# Substitutions in an antibody Fv designed against a heavy metal transporter

The target was a heavy metal transporter from Betaproteobacteria, possibly a single domain of it. Its site comprised a cysteine-bearing loop, the following helix, a neighbouring strand and a loop near the C-terminus.

Target sequence: MVTFEVKGMTCGHCAGLITKALKDLDSAAKVTIDIEQHLVSVVPIEATVEELQEAIVEAGYTQMPMV

Starting Fv: VH: QVQLQETGGGLVQPGGSMKISCVTSGFTEDILFMSWVRQSPGKGLEWVAEILKVDINETTYYAPSVKGRFTVSRDDSQNMVYLQMNNLRAEDTGIYYCAQWDSDIAVSAYWGQGTTVTVSS VL: DIVLTQTPLTLPVSPGQRATISCRASQSVRRGRYELLNWYQQKPGQPPKLLVHAASNLVSGVPARFSGSGSGTDFTLTIHPVEPEDFATYYCQQDSSYPATFGGGTKLEIK

The two are predicted to dock like this:
């Protein structure tokens, strides 16, 4: 499981755009959203951490990996 | 095509409770974003609440005017989303719409016809 | 809360003319690469109908005479040429932060 802080994710629309970007990359991945903490957690099936980061950046959001 | 239908509106006294429902034909995927929006002559269109389900996780959000009084819930077996409204006030009067997210454009694009809630003595 | 101010409140136009409706946000509605401002049309007795999402993206099936533009805090819906079926009330809406909010509406009326 990989967790990213996405401070620009401030509402459900943002969460939807980010979730769509991640699911388009790795359709079987499991995604957990916490809008209040600005956290996106992913359990990838096929995608690498770098590919997940790139998908978030391509949607136009800044992300920071969490430990 | 997603189709939505609200039911359960009616007349209720101030301080009373009411539960309204939304059935959706598009309840199929790992992702469900659905909102309740109300409309009244005095306040126009007002977002009330929403439920976000991503995979098995769901989260609900509420407008300040209804937080603590309204609760969104869902029943997957019946493709239903509910709005439980407690301690109702005159200003809660209006037409209540449910609206569902379109996965291709990531915005609420499907709307029901609405159900009317009247809070009056 | 982000307040959306629509102008004008009422817009009288004749069919065939251009209608321009303005929406100003009290704070930026930009998130990521998106301007999270939508436009809805509503006719009496009907729910709102989405026309434009993310400021400028026309929803499939909406006629090309509708267009949206703007960024940050200032947004515009344009209808050209206005057709008889376009007389309705138009709302802007932001979903960039909770609570989501709507503008007060602009009623497009036959002149």
């Amino acid at each position: 499981m990989v967790t990213f802080e996405v401070k620009g994710m401030t509402c459900g629309h943002c969460a939807g755009l980010i979730t769509k970007a991640l699911k388009d990359l790795d359709s079987a991945a499991k995604v957990t959203i916490d809008i209040e903490q600005h956290l996106v957690s992913v359990v990838p099936i096929e995608a690498t951490v770098e590919e997940l980061q790139e998908a978030i950046v391509e949607a136009g959001y800044t992300q920071m990996p969490m430990v | 095509q997603v189709q939505l239908q609200e039911t359960g509106g009616g007349l209720v006294q101030p301080g009373g409770s009411m539960k309204i429902s939304c059935v959706t034909s598009g309840f199929t995927e790992d992702i469900l974003f659905m909102s309740w929006v109300r409309q009244s002559p005095g306040k126009g269109l007002e977002w009330v609440a929403e439920i976000l389900k991503v995979d098995i996780n769901e989260t609900t959000y509420y407008a300040p005017s209804v937080k603590g009084r309204f609760t969104v819930s869902r029943d997957d077996s019946q493709n239903m989303v509910y709005l439980q409204m407690n301690n109702l006030r005159a200003e809660d009067t209006g037409i209540y719409y449910c609206a569902q997210w379109d996965s291709d454009i990531a915005v609420s694009a499907y709307w029901g016809q609405g159900t009317t809630v009247t809070v009056s003595s | 809360d982000i307040v959306l101010t629509q102008t004008p409140l009422t817009l009288p136009v004749s069919p065939g003319q251009r209608a321009t409706i303005s929406c100003r946000a009290s704070q930026s509605v930009r998130r990521g690469r998106y301007e999270l401002l939508n436009w809805y049309q509503q006719k009496p007795g009907q729910p709102p109908k989405l026309l434009v999402h993310a400021a400028s993206n026309l929803v499939s099936g909406v006629p090309a005479r509708f267009s949206g533009s703007g960024s940050g805090t200032d947004f515009t819906l344009t209808i050209h040429p206005v057709e008889p079926e376009d007389f309705a009330t138009y709302y802007c809406q932001q979903d960039s932060s909770y609570p989501a909010t709507f503008g007060g509406g602009t009623k497009l009326e036959i002149k």

All structures were predictions, and binding outcomes were computed from them rather than measured. Numbering is sequential along each chain, and binder residues are labelled heavy or light. Each variant was built on, and compared with, the best design so far (the incumbent).

## The heavy-chain loops

Heavy Ser103His/Ile105Tyr altered CDR-H3 residues that grazed target Lys20 and His13, respectively. The variant was predicted to bind more weakly than the incumbent. Heavy His103 reached target Lys23, but heavy Tyr105 found no steady partner. The pose shifted and heavy Asp55 lost its salt bridge to target Lys23, suggesting that the larger rings fitted poorly.

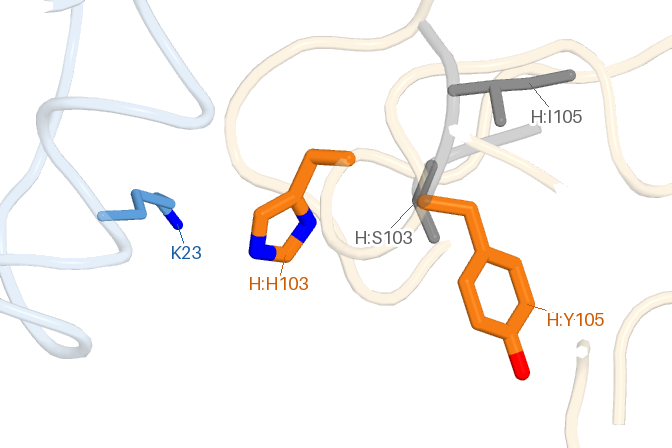
Heavy Ser103His/Ile105Tyr near target Lys23, with old side chains gray, new ones orange and target residues blue. Here and below, any dashes link polar atoms that lie close in one sampled model; the discussion ignores those that don't recur across predictions.

In heavy Asn57Gln/Ala106Phe, the CDR-H2 asparagine had hydrogen-bonded to target Thr32, while the CDR-H3 alanine had touched target Leu17 and bonded through its backbone to target His13. Predicted binding was judged better, and this became the incumbent. Heavy Gln57 reached the backbone of target Ile33, and heavy Phe106 covered target His13, Gly16, Leu17 and Lys20. Either the longer reach to the strand or the broader helix coverage could have helped.

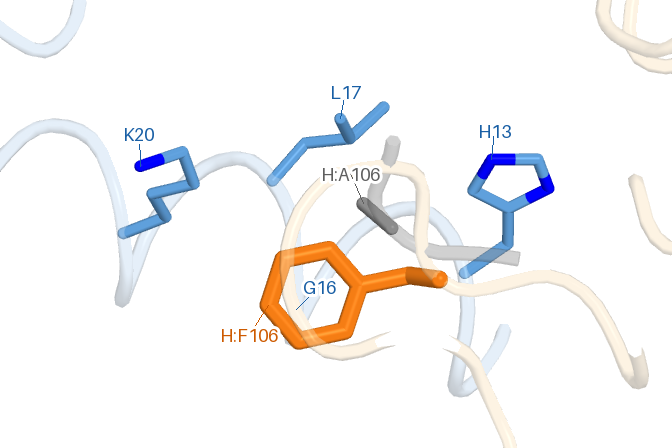
Heavy Ala106Phe with target His13, Gly16, Leu17 and Lys20.

## The cysteine loop, helix and flanks

Heavy Phe33Thr/light Ser96Arg replaced a CDR-H1 ring lying on target Gly12 and Gly16 and a CDR-L3 serine whose backbone bonded to target Thr10. The modelled hold on the target was far weaker. Light Arg96 kept the backbone bond, but heavy Thr33 had no steady contact, and the salt bridge from heavy Asp104 to target Lys20 disappeared. Threonine may have been too small and polar to cover the helix.

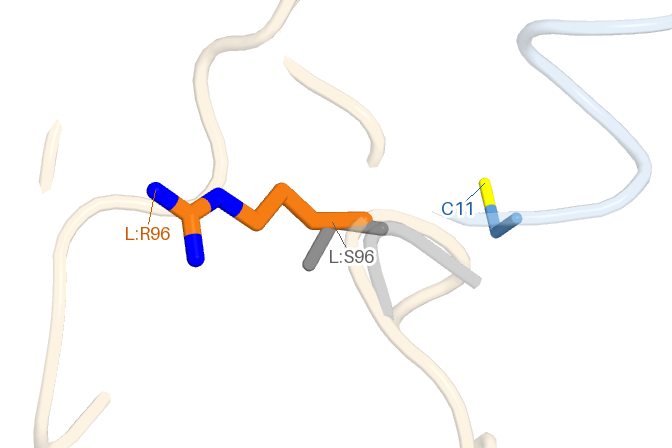
Light Ser96Arg near target Cys11.

Light Arg33Leu/Ser96Ala changed the same serine and a CDR-L1 arginine that touched target Ala59 and Gly60 and bonded to the backbone of target Glu58. The variant showed essentially unchanged predicted binding and was not retained. Light Leu33 kept only the packing, so the arginine's bond seemed dispensable. Light Ala96 preserved the bond to target Thr10, which came from the main chain.

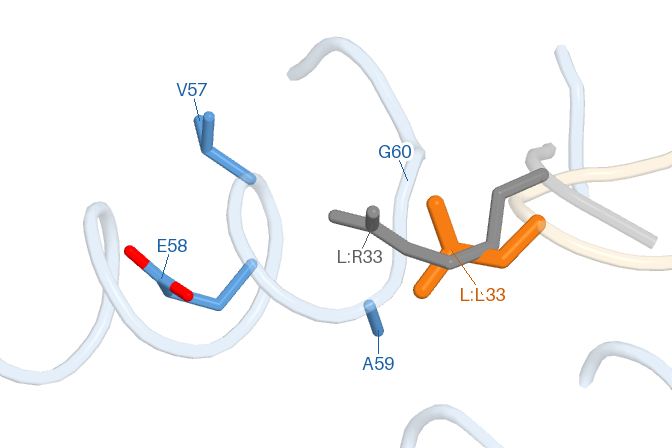
Light Arg33Leu with target Val57, Glu58, Ala59 and Gly60.

Heavy Asp104Asn/Val107Ala removed the charge paired with target Lys20 and shortened a valine that brushed target His13. Computed binding was far worse than the incumbent's. The complex could not be modelled reliably, so no contacts explained the result. Lost charge or lost support for CDR-H3 was conceivable.

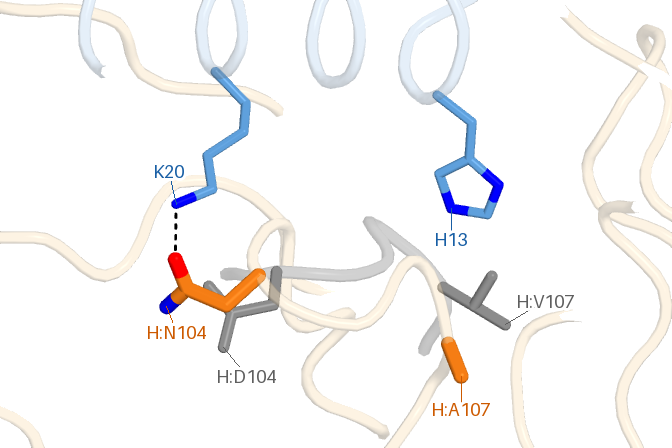
Heavy Asp104Asn/Val107Ala with target His13 and Lys20.

Heavy Asp104Glu/Phe106Thr changed that aspartate and the ring spanning the target helix. Variant and incumbent were predicted to bind about equally, and the incumbent stayed. Heavy Glu104 maintained the salt bridge, while heavy Thr106 touched target Leu17 and hydrogen-bonded to target His13. Polar contacts may have compensated for the reduced coverage.

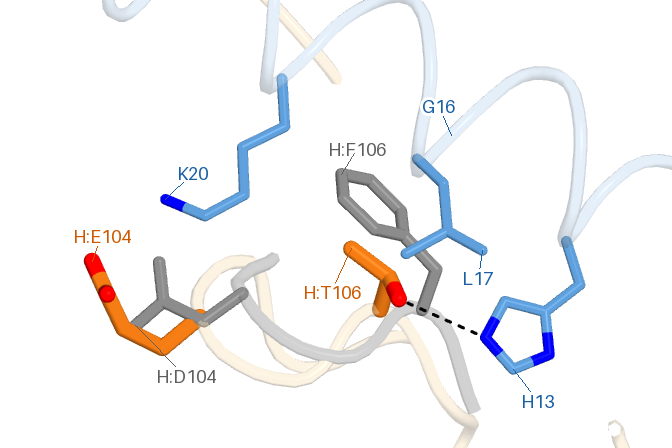
Heavy Asp104Glu/Phe106Thr with target His13, Gly16, Leu17 and Lys20.

Heavy Asp55Arg/light Arg33Lys involved the arginine beside target Gly60 and a CDR-H2 aspartate that paired with target Lys23, touched target Lys30 and bonded to the backbone of target Val31. Predicted binding was judged far worse. Light Lys33 reproduced the old contacts, whereas heavy Arg55 kept only target Lys30. Placing a positive charge near these lysines was the likelier cause.

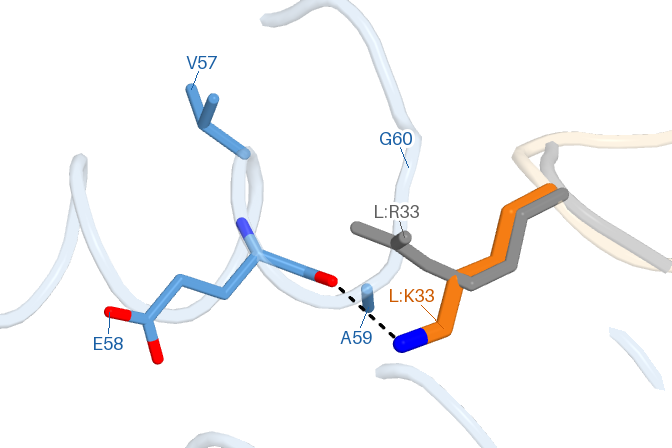
Light Arg33Lys with target Val57, Glu58, Ala59 and Gly60.

## CDR-L3, CDR-L1 and their heavy-chain neighbours

Heavy Val107Ile/light Ser97Tyr enlarged residues that lightly touched the target, the valine at His13 and the serine at Thr10 and Cys11. The modelled hold was much weaker. Heavy Ile107 rested against target His13, but light Tyr97 had no steady contact, and light Ser96 lost its bond to target Thr10. The added bulk may have displaced CDR-L3.

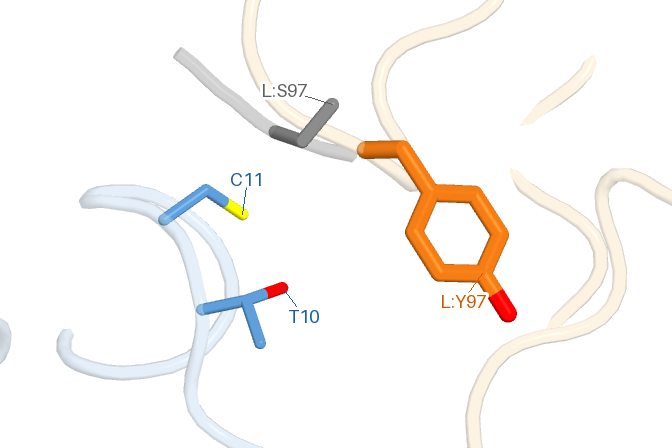
Light Ser97Tyr with target Thr10 and Cys11.

Heavy Phe106Leu/light Ser97Met replaced the helix-spanning ring and the same serine. The variant showed about the same predicted binding and was set aside. Heavy Leu106 still contacted target His13, Leu17 and Lys20, apparently an adequate substitute, and light Met97 remained peripheral. The salt bridge from heavy Asp104 vanished, suggesting that it was not always needed.

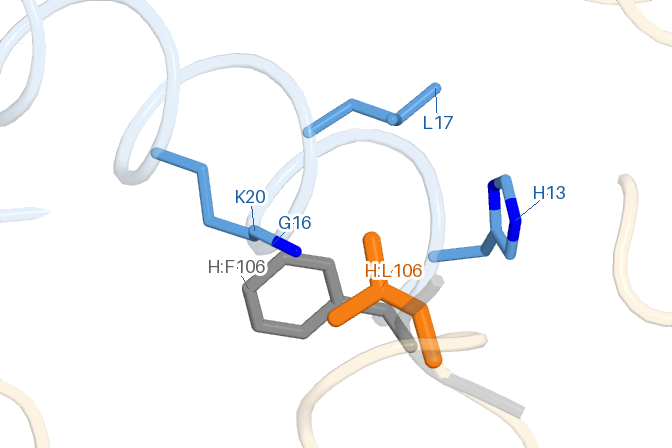
Heavy Phe106Leu with target His13, Gly16, Leu17 and Lys20.

In light Leu36Glu/Tyr98His, the leucine had lain against target His13, and the tyrosine had touched target Cys11 and Ile35 and bonded to the backbone of target Gly12. Computed binding fell far below the incumbent's. The pose moved, light Glu36 only skimmed target His13 and Leu17, and light His98 kept only target Cys11. A charge in a nonpolar contact and the missing hydroxyl were both plausible causes.

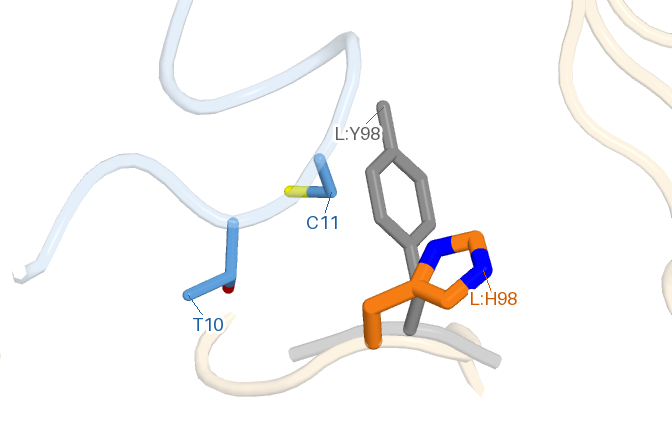
Light Tyr98His with target Thr10 and Cys11, the old binder superimposed on the new pose.

Light Arg33Leu/Leu36Phe revisited the arginine beside target Gly60 and the leucine on target His13. The variant was predicted to bind more tightly and became the incumbent. Light Leu33 packed as before, while light Phe36 spread across target Cys11, His13, Cys14 and Leu17. Because Arg33Leu had appeared in a neutral variant, the ring's wider coverage probably supplied the gain.

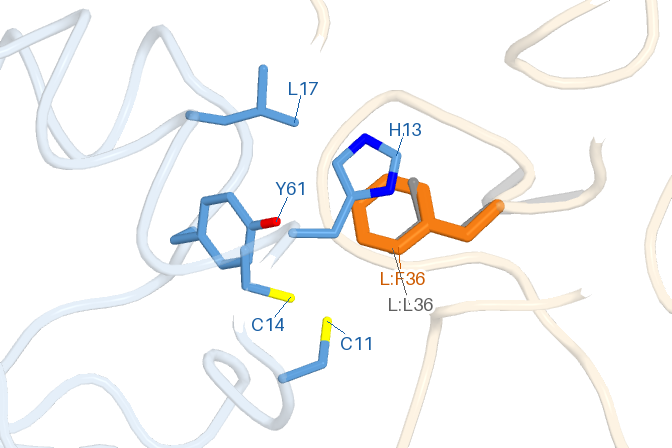
Light Leu36Phe with target Cys11, His13, Cys14, Leu17 and Tyr61.

Heavy Ile56Asp/light Ser96Ala combined a CDR-H2 position lacking steady contact with the serine bonded to target Thr10. Predicted binding was judged equivalent, and neither substitution was kept. Heavy Asp56 merely grazed target Lys30 and light Ala96 retained the backbone bond, leaving the interface much as it was.

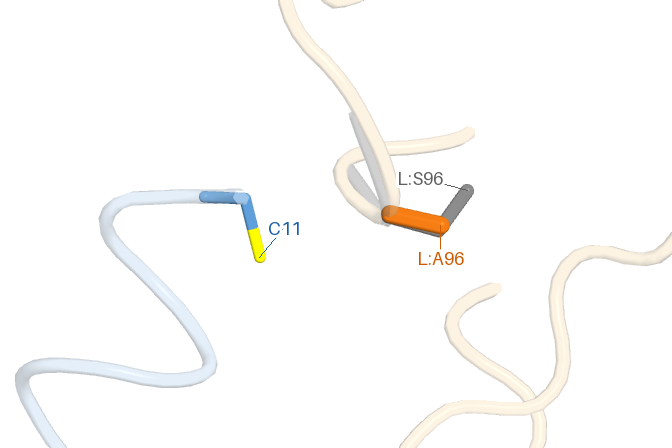
Light Ser96Ala near target Cys11.

Heavy Trp101Ala/light Leu33Lys removed a CDR-H3 ring on target Gly12 and His13 and replaced the leucine on target Ala59 and Gly60. The modelled hold was weaker. Light Lys33 kept that packing and bonded to the backbone of target Glu58, but heavy Ala101 lost contact. The space left by the tryptophan probably outweighed the added bond.

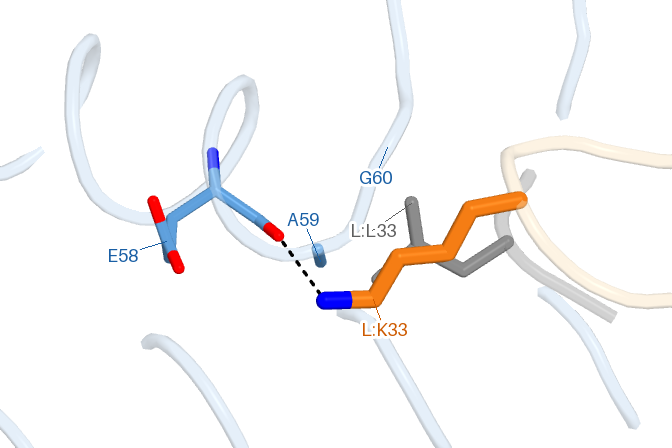
Light Leu33Lys with target Glu58, Ala59 and Gly60.

Heavy Asp55Ser/Phe106Gln replaced the partner of target Lys23 and the ring on target Gly16, Leu17 and Lys20. The variant showed sharply reduced predicted binding. Heavy Ser55 only brushed target Val31, and heavy Gln106 touched only target Leu17. Smaller residues had been tolerated at heavy 106, so the missing carboxylate was the stronger suspect.

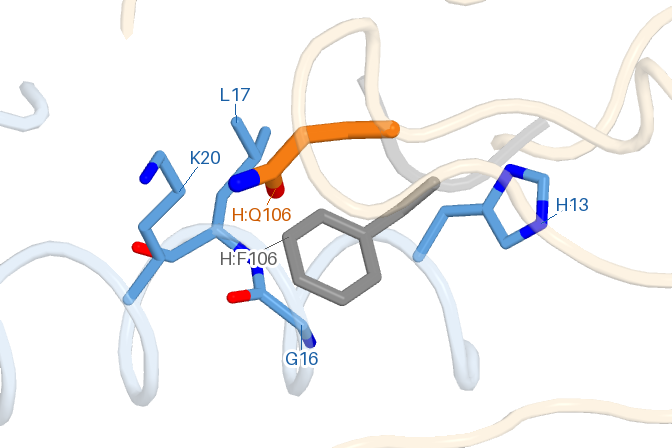
Heavy Phe106Gln with target His13, Gly16, Leu17 and Lys20.

## The surroundings of target His13

Heavy Phe33Ile/light Ala100Tyr changed a ring on target Gly16 and a CDR-L3 alanine without steady contact. Computed binding was better than the incumbent's, and both substitutions were carried forward. Heavy Ile33 settled against target His13, while light Tyr100 contacted target Cys11 and His13 and bonded to the histidine's backbone. Heavy Glu50 also gained a hydrogen bond to that histidine. Closer enclosure of it probably helped, although neither substitution was tested alone.

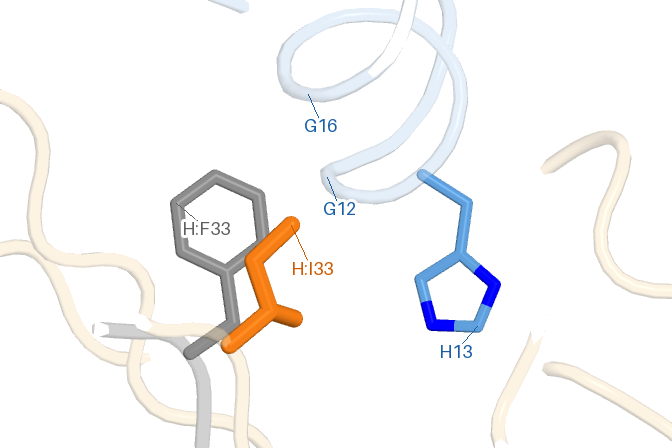
Heavy Phe33Ile with target Gly12, His13 and Gly16.

Light Asp95Lys/Ser96Gly altered an aspartate hydrogen-bonded to target His13 and the serine bonded to target Thr10. The variant was predicted to bind far more weakly. Both new residues kept those contacts, which therefore explained little, but heavy Glu50 lost its bond to target His13. Reversed charge or a looser loop may have disturbed the histidine's surroundings.

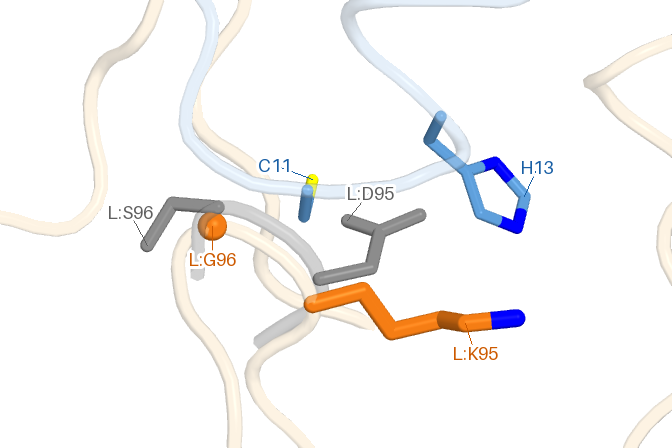
Light Asp95Lys/Ser96Gly with target Cys11 and His13.

Heavy Ile33Val/light Tyr100Phe trimmed a methylene and a hydroxyl from residues contacting target His13. Predicted binding was judged far worse. Heavy Val33 made only glancing contact, and light Phe100 still packed but no longer bonded to the target backbone. The bond from heavy Glu50 was also lost, suggesting that this pocket required a precise fit.

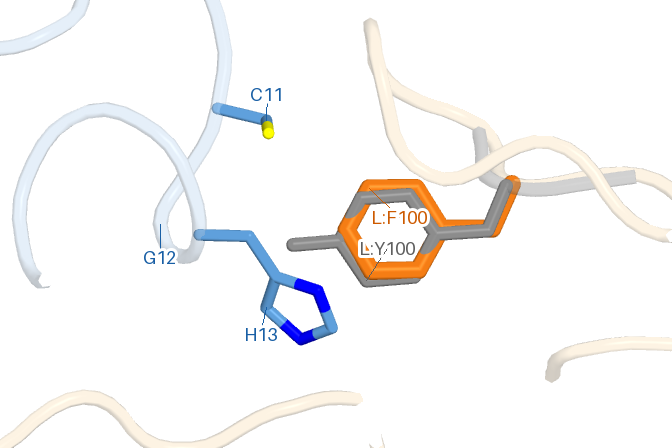
Light Tyr100Phe with target Cys11, Gly12 and His13.

Heavy Ile31Val/light Ser97Val changed a CDR-H1 residue on target Thr19 and Lys20 and the serine skimming target Thr10 and Cys11. The modelled hold was about the same, and the incumbent remained. Heavy Val31 kept only target Thr19, while light Val97 settled against target Thr10. These changes were apparently minor or offsetting.

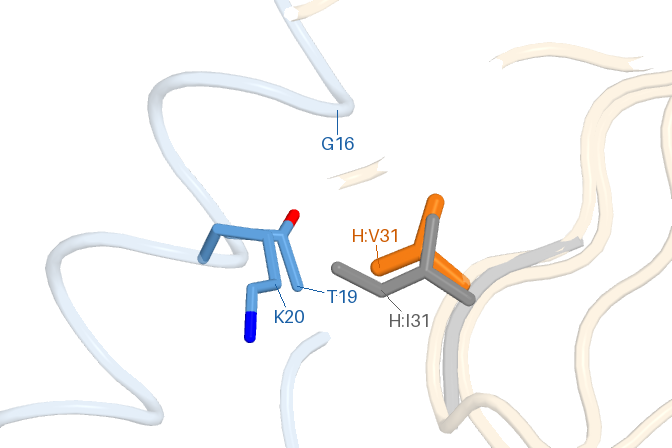
Heavy Ile31Val with target Gly16, Thr19 and Lys20.

## The interface as a whole

The best design carried heavy Phe33Ile/Asn57Gln/Ala106Phe and light Arg33Leu/Leu36Phe/Ala100Tyr. Its interface was modelled with confidence, and it was predicted to bind far better than the starting Fv.

Final Fv: VH: QVQLQETGGGLVQPGGSMKISCVTSGFTEDILIMSWVRQSPGKGLEWVAEILKVDIQETTYYAPSVKGRFTVSRDDSQNMVYLQMNNLRAEDTGIYYCAQWDSDIFVSAYWGQGTTVTVSS VL: DIVLTQTPLTLPVSPGQRATISCRASQSVRRGLYEFLNWYQQKPGQPPKLLVHAASNLVSGVPARFSGSGSGTDFTLTIHPVEPEDFATYYCQQDSSYPYTFGGGTKLEIK

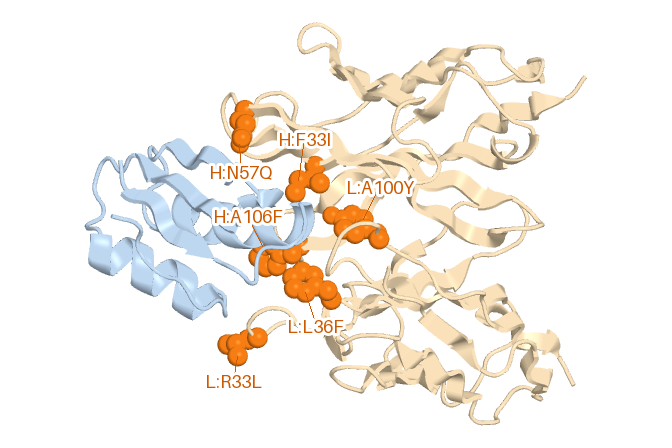
The final complex, with the target pale blue, the binder pale orange and side chains differing from the start as orange spheres.

The predictions favored enclosing target His13 with nonpolar and aromatic side chains (heavy Ile33, heavy Trp101 and light Phe36) and hydrogen-bonding carboxylates (heavy Glu50 and light Asp95). Tyrosines at light 98 and 100 suited the cysteine loop, combining packing with bonds to the target backbone. Heavy Asp55 complemented target Lys23, heavy Gln57 reached the strand, and heavy 106 covered target Leu17 with phenylalanine, although leucine or threonine also served in paired variants. Light 33 accepted arginine or leucine, and light 96 serine or alanine.

With the caveat that substitutions came in pairs, the predictions argued against positive charge at heavy 55 or light 95, negative charge at light 36, and removal of the carboxylate at heavy 55 or 104. They also disfavored large rings at heavy 103, heavy 105 or light 97, and trimming heavy Ile33, heavy Trp101 or the light Tyr98 and Tyr100 side chains.